Interviewer: A glutamate on a helix of our target, gluconokinase from Trypanosomatidae, meets both charged and oily side chains from a nanobody's CDR3 loop.

The target is: MSRKVSAVVVCGPSGVGKTTVGRKLAALFKCRFEEADDYHSDANKEKMRSGVPLTDDDRAPWLRRLQKGVLAPCQGLGTASMVLPCSALRRCYRDALRGMDYCKNSKAAANTLQHTDAFFLLLSGDVKLIEERLQARQGHFMSTSLHGSQTATSEALKPTELGSTVDLDDPPSLIATEAAELIRIATTSSLRISPQPPPTDAWPGQRMLQPLSL

The starting nanobody is: QVQLQESGGGLVQPGGSLRLSCAASGFIFRSLIMGWVRQAPGEGREWVSAINTFTGTTYYADSVKGRFTIARDNVKNTLYLLMDSLKSDDTAVYYCARGFPLALGYRLVALYWGQGTQVTVSS

In silico complex, binder last:
């Protein structure tokens, strides 16, 4: 069963190269590129500059603006018509970007947004390497204290999320090439190993861990 | 360029053991899913075992659990598959593969694999 992918969200903590990978991927797909941080309110930008972590209440209007203004307009324009670097560290943030209700309160279905078909590319890596990249950081929105908070709240992709995890330690051009192929596989029949195995609990489940060092 | 080189296959009697090795180059070995895929004559390819080289988490197909052990050596950039209690059903070409998880039921997609190494379990 093929999946639609209208946009690619490049996820990961601050300072891990999301923008660099995103630009290369947008060049490969010859598509639009947008920075999620450009859509923060002035108040949010000031909090980030001063080292104050954003709350979920701070993020809600930002995620809504991204979903409605950036991601939803890409529906129906073709595969991977937009690349958006965005931390999107928690599953609920990724759900909001897909147009699901972010607010857990029953204040209103009025916060329901149009569904979007996004592929989440999670850049994953060694915590020590992430810290080293932050020491060389060039951005003015984030401080070292905010990176620690983001790393602690990072949530891996679930099987119900369309996406994949790639190694942030690989060169950005390799990451972009791998991501492009993964997106093609997710939207079409794979020429490699997919679509042979149907999803089963038998593989690659974590039912039996047998660590053995050689 | 990503390169994977398998070795260690051969002919073995039922109940015997083999150790497969895979030398990897052209990418950073950690923070990835590596694993072994096999293809028996006339069959499709199937994942046998995988490991997240960053966390050390291991995965096994039901058909090999308790008999096969996957391991990694991040210093040598080498992946191993220790195969014990081999059965005739284990006869296949075994490929070392670099896998990427996709959503929807823990699907692994191999983007790179080697030339393969033949394992034959026969009396």
């Amino acid at each position: 069963m093929s999946r639609k992918v209208s946009a690619v969200v490049v996820c990961g903590p601050s300072g891990v190269g999301k923008t660099t990978v995103g630009r290369k991927l947008a060049a490969l797909f010859k598509c639009r590129f947008e920075e999620a941080d450009d859509y923060h309110s002035d108040a949010n930008k000031e909090k980030m500059r001063s080292g104050v972590p954003l709350t979920d209440d701070d993020r809600a209007p930002w995620l809504r603006r991204l979903q409605k203004g950036v991601l939803a307009p890409c529906q129906g324009l073709g595969t991977a018509s937009m690349v958006l670097p965005c931390s999107a560290l928690r599953r609920c943030y990724r759900d909001a970007l897909r147009g699901m209700d972010y607010c857990k309160n029953s204040k209103a279905a009025a916060n329901t947004l149009q569904h979007t078909d996004a592929f989440f590319l999670l850049l994953s890596g060694d915590v020590k390497l992430i810290e080293e990249r932050l020491q060389a950081r060039q951005g003015h929105f984030m401080s070292t204290s905010l990176h620690g908070s983001q790393t602690a709240t990072s949530e891996a992709l679930k099987p119900t999320e369309l996406g994949s995890t790639v190694d942030l330690d690989d060169p950005p051009s390799l990451i972009a090439t791998e991501a492009a192929e993964l997106i093609r596989i997710a939207t079409t029949s794979s020429l490699r190993i997919s679509p042979q195995p149907p999803p089963t609990d038998a593989w690659p489940g974590q039912r039996m861990l047998q660590p053995l060092s050689l | 360029q990503v390169q994977l080189q398998e070795s260690g296959g051969g002919l073995v009697q039922p109940g015997g053991s083999l150790r497969l090795s895979c030398a990897a180059s052209g990418f950073i070995f950690r923070s990835l899913i590596m694993g072994w895929v096999r293809q028996a004559p006339g069959e499709g390819r199937e994942w046998v075992s995988a490991i997240n080289t960053f966390t050390g988490t291991t995965y096994y197909a039901d058909s090999v659990k308790g008999r096969f052990t996957i391991a990694r050596d991040n210093v040598k950039n080498t992946l191993y598959l220790l195969m014990d209690s081999l059965k005739s059903d284990d006869t296949a070409v075994y490929y070392c593969a670099r896998g990427f998880p996709l959503a929807l039921g823990y699907r692994l997609v191999a983007l790179y694999w080697g030339q393969g190494t033949q394992v034959t379990v026969s009396s």

How are its variants judged?

Designer: Structures and outcomes are all computed, not measured, with each effect drawn from comparing predicted interfaces. Each trial alters the template, the best design so far. Numbering runs sequentially along each chain, following no antibody scheme.

Interviewer: The binder's Leu111 rests against that glutamate, Glu178, and the target's Glu181 and Leu182. Tell me whether Leu111→Asp affects binding.

Designer: It seems to: predicted binding weakens greatly, and no reliable pose emerges. Aspartate probably sacrifices packing while bringing negative charge near the glutamates.

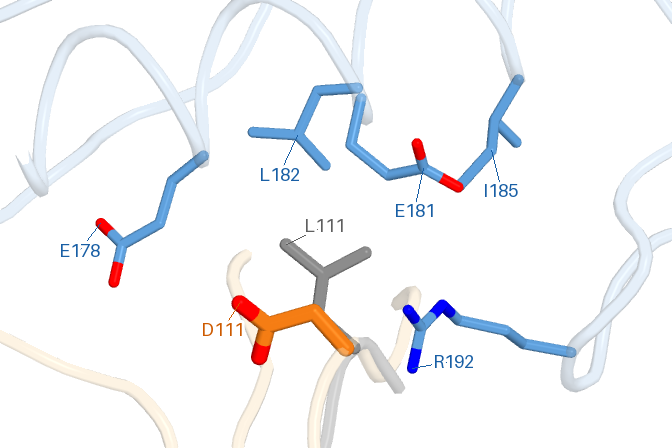
Leu111→Asp near target Glu178, Glu181 and Leu182, with the old side chain gray, the new one orange and target residues blue. Throughout, dashed lines are the polar contacts of just the one model drawn; the discussion ignores those that don't recur across predictions.

Interviewer: Tyr106, in CDR3, lies against the target's Pro159. Evaluate Tyr106→Trp: better binder, worse binder, or equivalent?

Designer: A far worse binder, as modelled, with its placement uncertain. The larger ring may not fit beside that target loop.

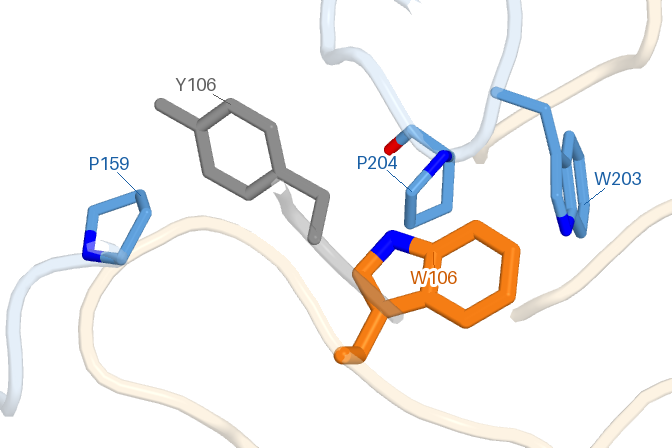
Tyr106→Trp near target Pro159 and Trp203.

Interviewer: Val109 touches the target's helical Ile185. Does Val109→Thr favour binding or disfavour it?

Designer: It strongly disfavours it in the prediction, leaving no dependable pose. Threonine is about valine's size, so its hydroxyl likely suits this oily contact poorly.

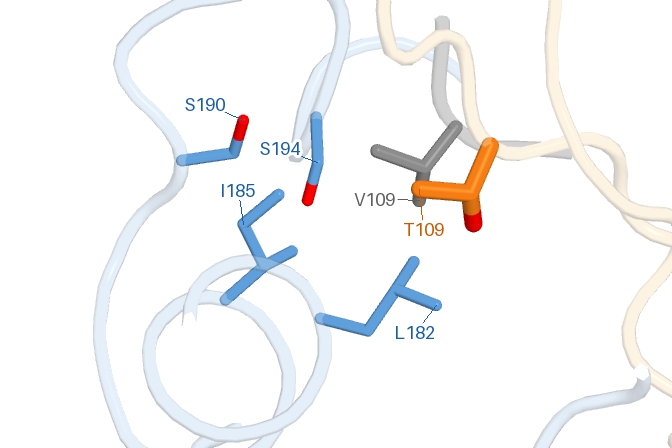
Val109→Thr near target Leu182 and Ile185.

Interviewer: Phe100 contacts the target's Val166, Glu178 and Leu182, Leu104 its Arg3, and Tyr106 its Pro159. Tell me whether Phe100→His/Leu104→Gly/Tyr106→Pro affects binding.

Designer: It doesn't appear to in the prediction, so the template stays. In a shifted pose, His100 hydrogen-bonds to target Glu178, Gly104 pairs backbones with target Pro159, and Pro106 grazes target Arg207. New bonds may offset lost packing.

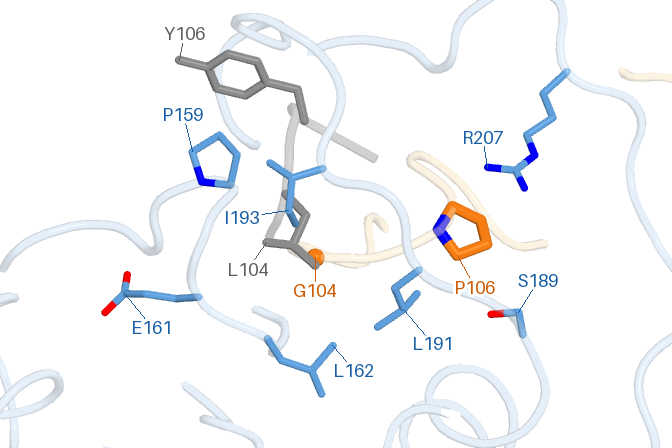
Leu104→Gly/Tyr106→Pro near target Pro159, Glu161 and Arg207.

Interviewer: Arg98 forms salt bridges with the target's Asp170 and Glu178, while Val109 and Leu111 lean on its helix. How does Arg98→His/Val109→Asn/Leu111→Glu rate?

Designer: A much worse predicted binder, with no trustworthy pose. Losing positive charge and hydrophobic packing could both matter, but their shares can't be separated.

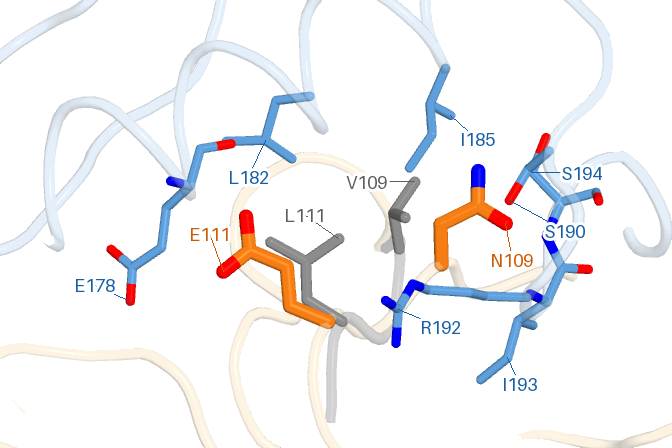
Val109→Asn/Leu111→Glu near target Glu178, Leu182 and Ile185.

Interviewer: Pro101's backbone hydrogen-bonds to Ser164, on a target strand. Does Pro101→Ile favour binding or disfavour it?

Designer: Favours it, as computed, and this becomes the template. That bond persists as the pose shifts. Binder Ser31 gains a hydrogen bond to target Asp167, and Gly105 pairs backbones with target Pro159. Removing proline's ring may free CDR3 to follow the strand.

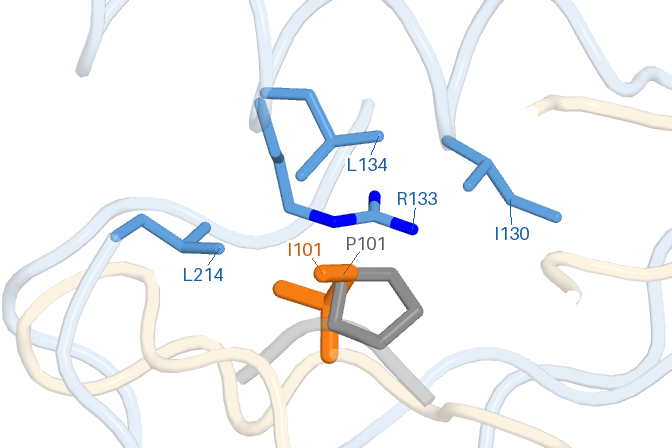
Pro101→Ile with target Ile130, Arg133 and Leu134.

Interviewer: Now Asn52, in CDR2, touches the target's Glu131, and Gly105 has that backbone bond. Tyr106 meets target Arg137 and Pro159 and bonds to Leu157's backbone. Tell me whether Asn52→Leu/Gly105→Arg/Tyr106→Val affects binding.

Designer: It seems to: modelled binding weakens. Leu52 has no lasting contact, Arg105 retains the backbone bond, and Val106 keeps only target Pro159. Losing tyrosine's reach may contribute, though no substitution is isolated.

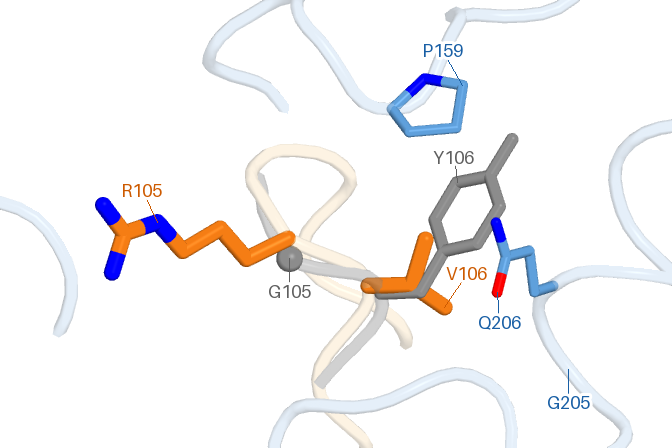
Gly105→Arg/Tyr106→Val near target Pro159, Gly205 and Gln206.

Interviewer: Thr57 has no stable contact, and Arg98 holds its salt bridges. Leu104 touches the target's Arg3, Thr160 and Leu162 and pairs backbones with its Glu161. Evaluate Thr57→Ser/Arg98→Leu/Leu104→Ile.

Designer: A far worse binder by prediction, and not reliably placed. I suspect leucine's inability to form salt bridges, although the other substitutions could contribute.

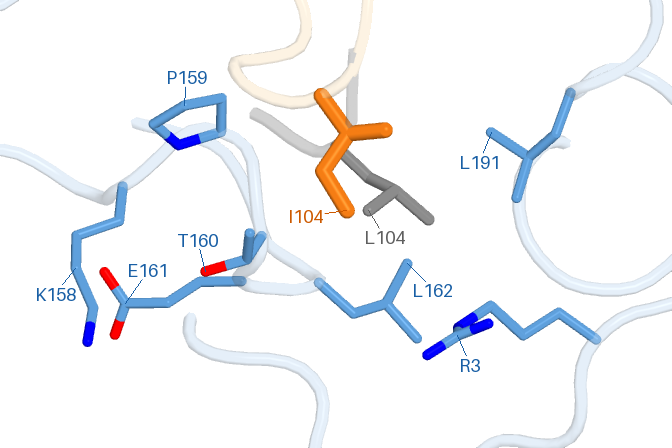
Leu104→Ile near target Arg3, Thr160, Glu161 and Leu162.

Interviewer: Tyr59, in CDR2, makes no consistent contact in this template. Does Tyr59→Ile favour binding or disfavour it?

Designer: Neither, the prediction suggests, so it isn't kept. Ile59 reaches target Leu134 while binder Ser31 loses its bond to target Asp167, perhaps an even trade.

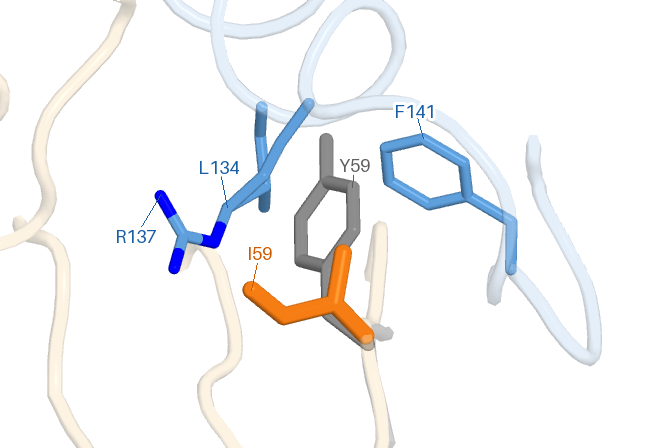
Tyr59→Ile near target Leu134, Arg137 and Phe141.

Interviewer: Arg98 pairs with the target's acids, Tyr106 meets its Arg137, Leu157 and Pro159, and Val109 its Ile185. Tell me whether Arg98→Glu/Tyr106→Met/Val109→Phe affects binding.

Designer: It seems to: expected binding falls sharply, and the pose is unresolved. Glutamate plausibly repels the acids and phenylalanine may crowd the helix, but neither is tested alone.

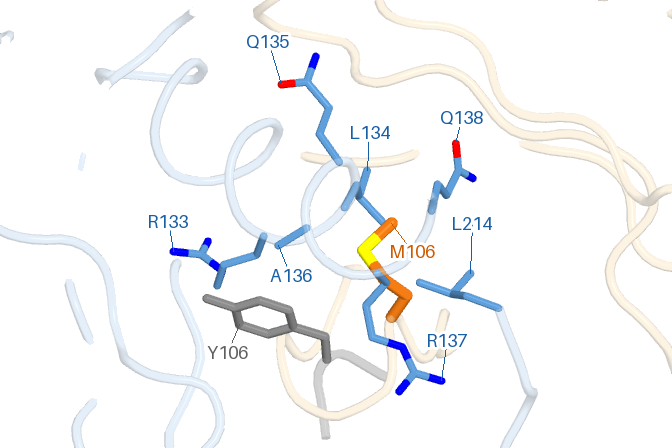
Tyr106→Met near target Arg133, Leu134 and Arg137.

Interviewer: Leu108, in CDR3, has no regular partner on the target. Is Leu108→Phe better, worse, or equivalent?

Designer: A worse binder, as modelled, in a different pose. Phenylalanine finds no partner either, so the contacts don't explain it.

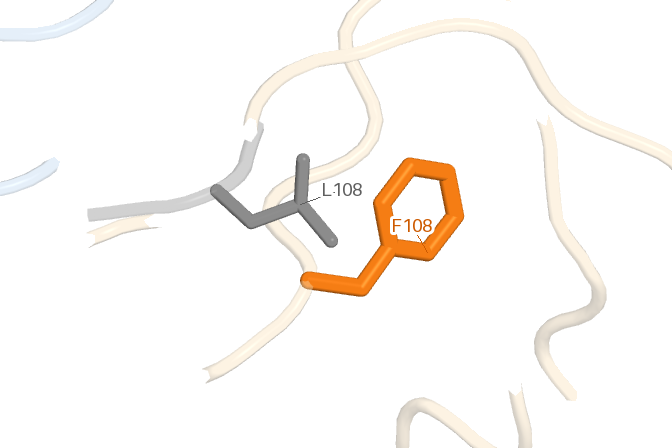
Leu108→Phe, with no target residue close enough to draw.

Interviewer: Phe100 still sits against the target's Val166, Glu178 and Leu182. Does Phe100→Tyr favour binding or disfavour it?

Designer: Neither, it seems from the prediction, and the template stands. Tyrosine keeps that packing and hydrogen-bonds to Glu178, perhaps only repaying the cost of taking its hydroxyl out of water.

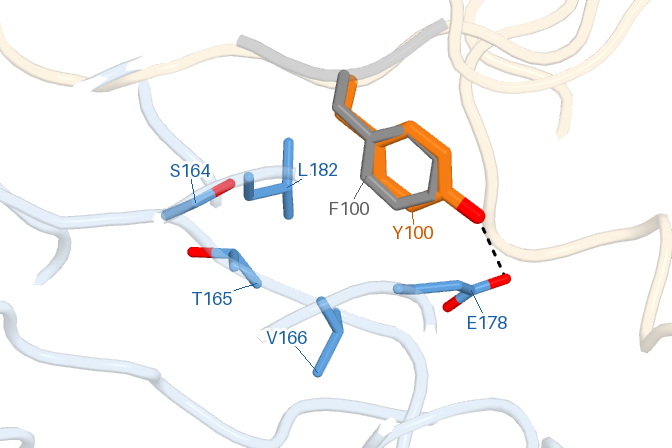
Phe100→Tyr near target Val166, Glu178 and Leu182.

Interviewer: Leu32 and Ile33, in CDR1, lack persistent contacts, while Leu102 nestles against the target's Phe119 and Leu182. Tell me whether Leu32→Ile/Ile33→Val/Leu102→Gln affects binding.

Designer: It seems to: computed binding weakens greatly. Ile32 and Val33 gain contacts, and Gln102 hydrogen-bonds to target Ser164 and Leu182's backbone, but binder Ser31 and Ile101 lose their bonds. Polar contacts may be poor replacements for leucine's packing, though the cause could be shared.

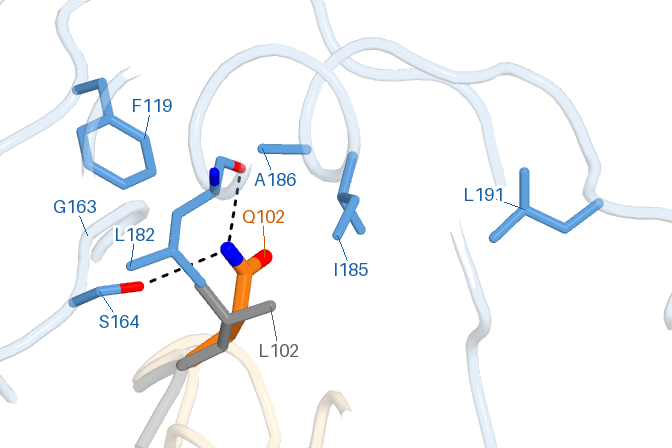
Leu102→Gln near target Phe119, Ser164 and Leu182.

Interviewer: Leu32 remains without a firm contact, Thr55 in CDR2 touches the target's Glu131, and Phe100 its Val166, Glu178 and Leu182. Evaluate Leu32→Ser/Thr55→Asp/Phe100→Lys.

Designer: A better predicted binder, and the new template. The pose shifts: Ser32 has no settled partner, Asp55 brushes target Arg207, and Lys100 lies along target Leu182. Lysine's charge may suit the acidic surroundings, but it shows no salt bridge, and the contacts leave the gain unexplained.

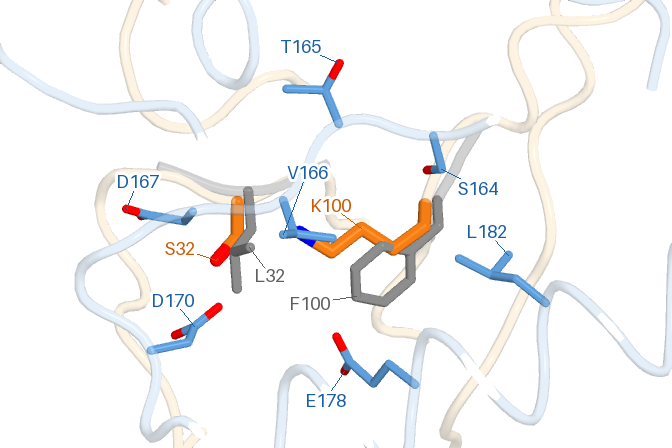
Leu32→Ser/Phe100→Lys near target Asp167, Glu178 and Leu182.

Interviewer: Ile28, in CDR1, touches the target's Asp169 and Asp170, its backbone bonding to the latter. Thr57 skims target Leu209, and Val109 meets target Ile185. Does Ile28→Asn/Thr57→Met/Val109→Ala favour binding or disfavour it?

Designer: Disfavours it, as modelled. Asn28 adds hydrogen bonds to target Asp167 and Asp169, but Met57 holds no contact and Ala109 scarcely reaches the helix. Lost packing may outweigh the new bonds.

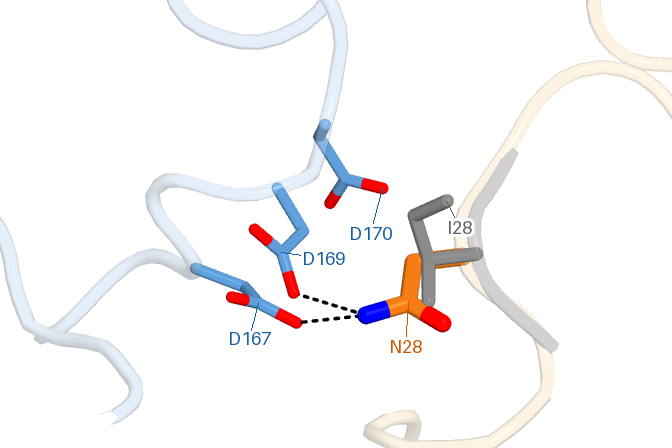
Ile28→Asn near target Asp167, Asp169 and Asp170.

Interviewer: Which design ranks highest overall?

Designer: The one carrying Leu32→Ser/Thr55→Asp/Phe100→Lys/Pro101→Ile. Its interface is confidently predicted and ranks far above the start.

Its sequence is: QVQLQESGGGLVQPGGSLRLSCAASGFIFRSSIMGWVRQAPGEGREWVSAINTFDGTTYYADSVKGRFTIARDNVKNTLYLLMDSLKSDDTAVYYCARGKILALGYRLVALYWGQGTQVTVSS

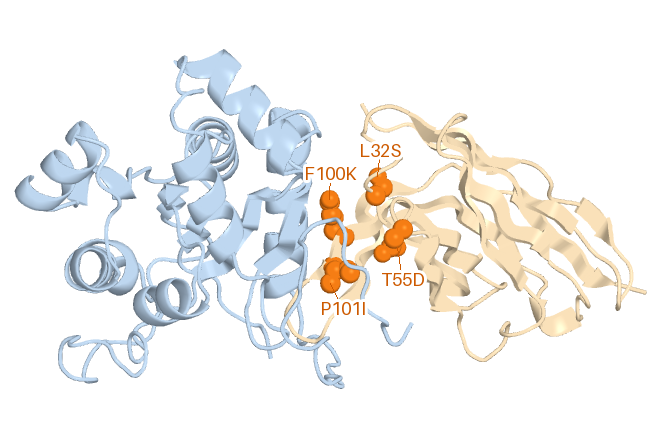
The final complex, with the target pale blue, the binder pale orange and side chains that differ from the start as orange spheres.

Interviewer: What does this target want from a binder?

Designer: The predictions favour an interface carried by CDR3, with Arg98 facing the target's Asp170 and Glu178, and aliphatic side chains at binder positions 102, 109 and 111 covering its Phe119, Leu182 and Ile185. They prefer isoleucine to proline at 101, with the loop's backbone bonding along target Pro159 to Ser164. Binder position 100 is permissive, taking aromatic rings or, alongside other substitutions, lysine. They disfavour aspartate at 111, threonine at 109, tryptophan at 106 and phenylalanine at 108, along with every tested combination that removes Arg98 or Leu102.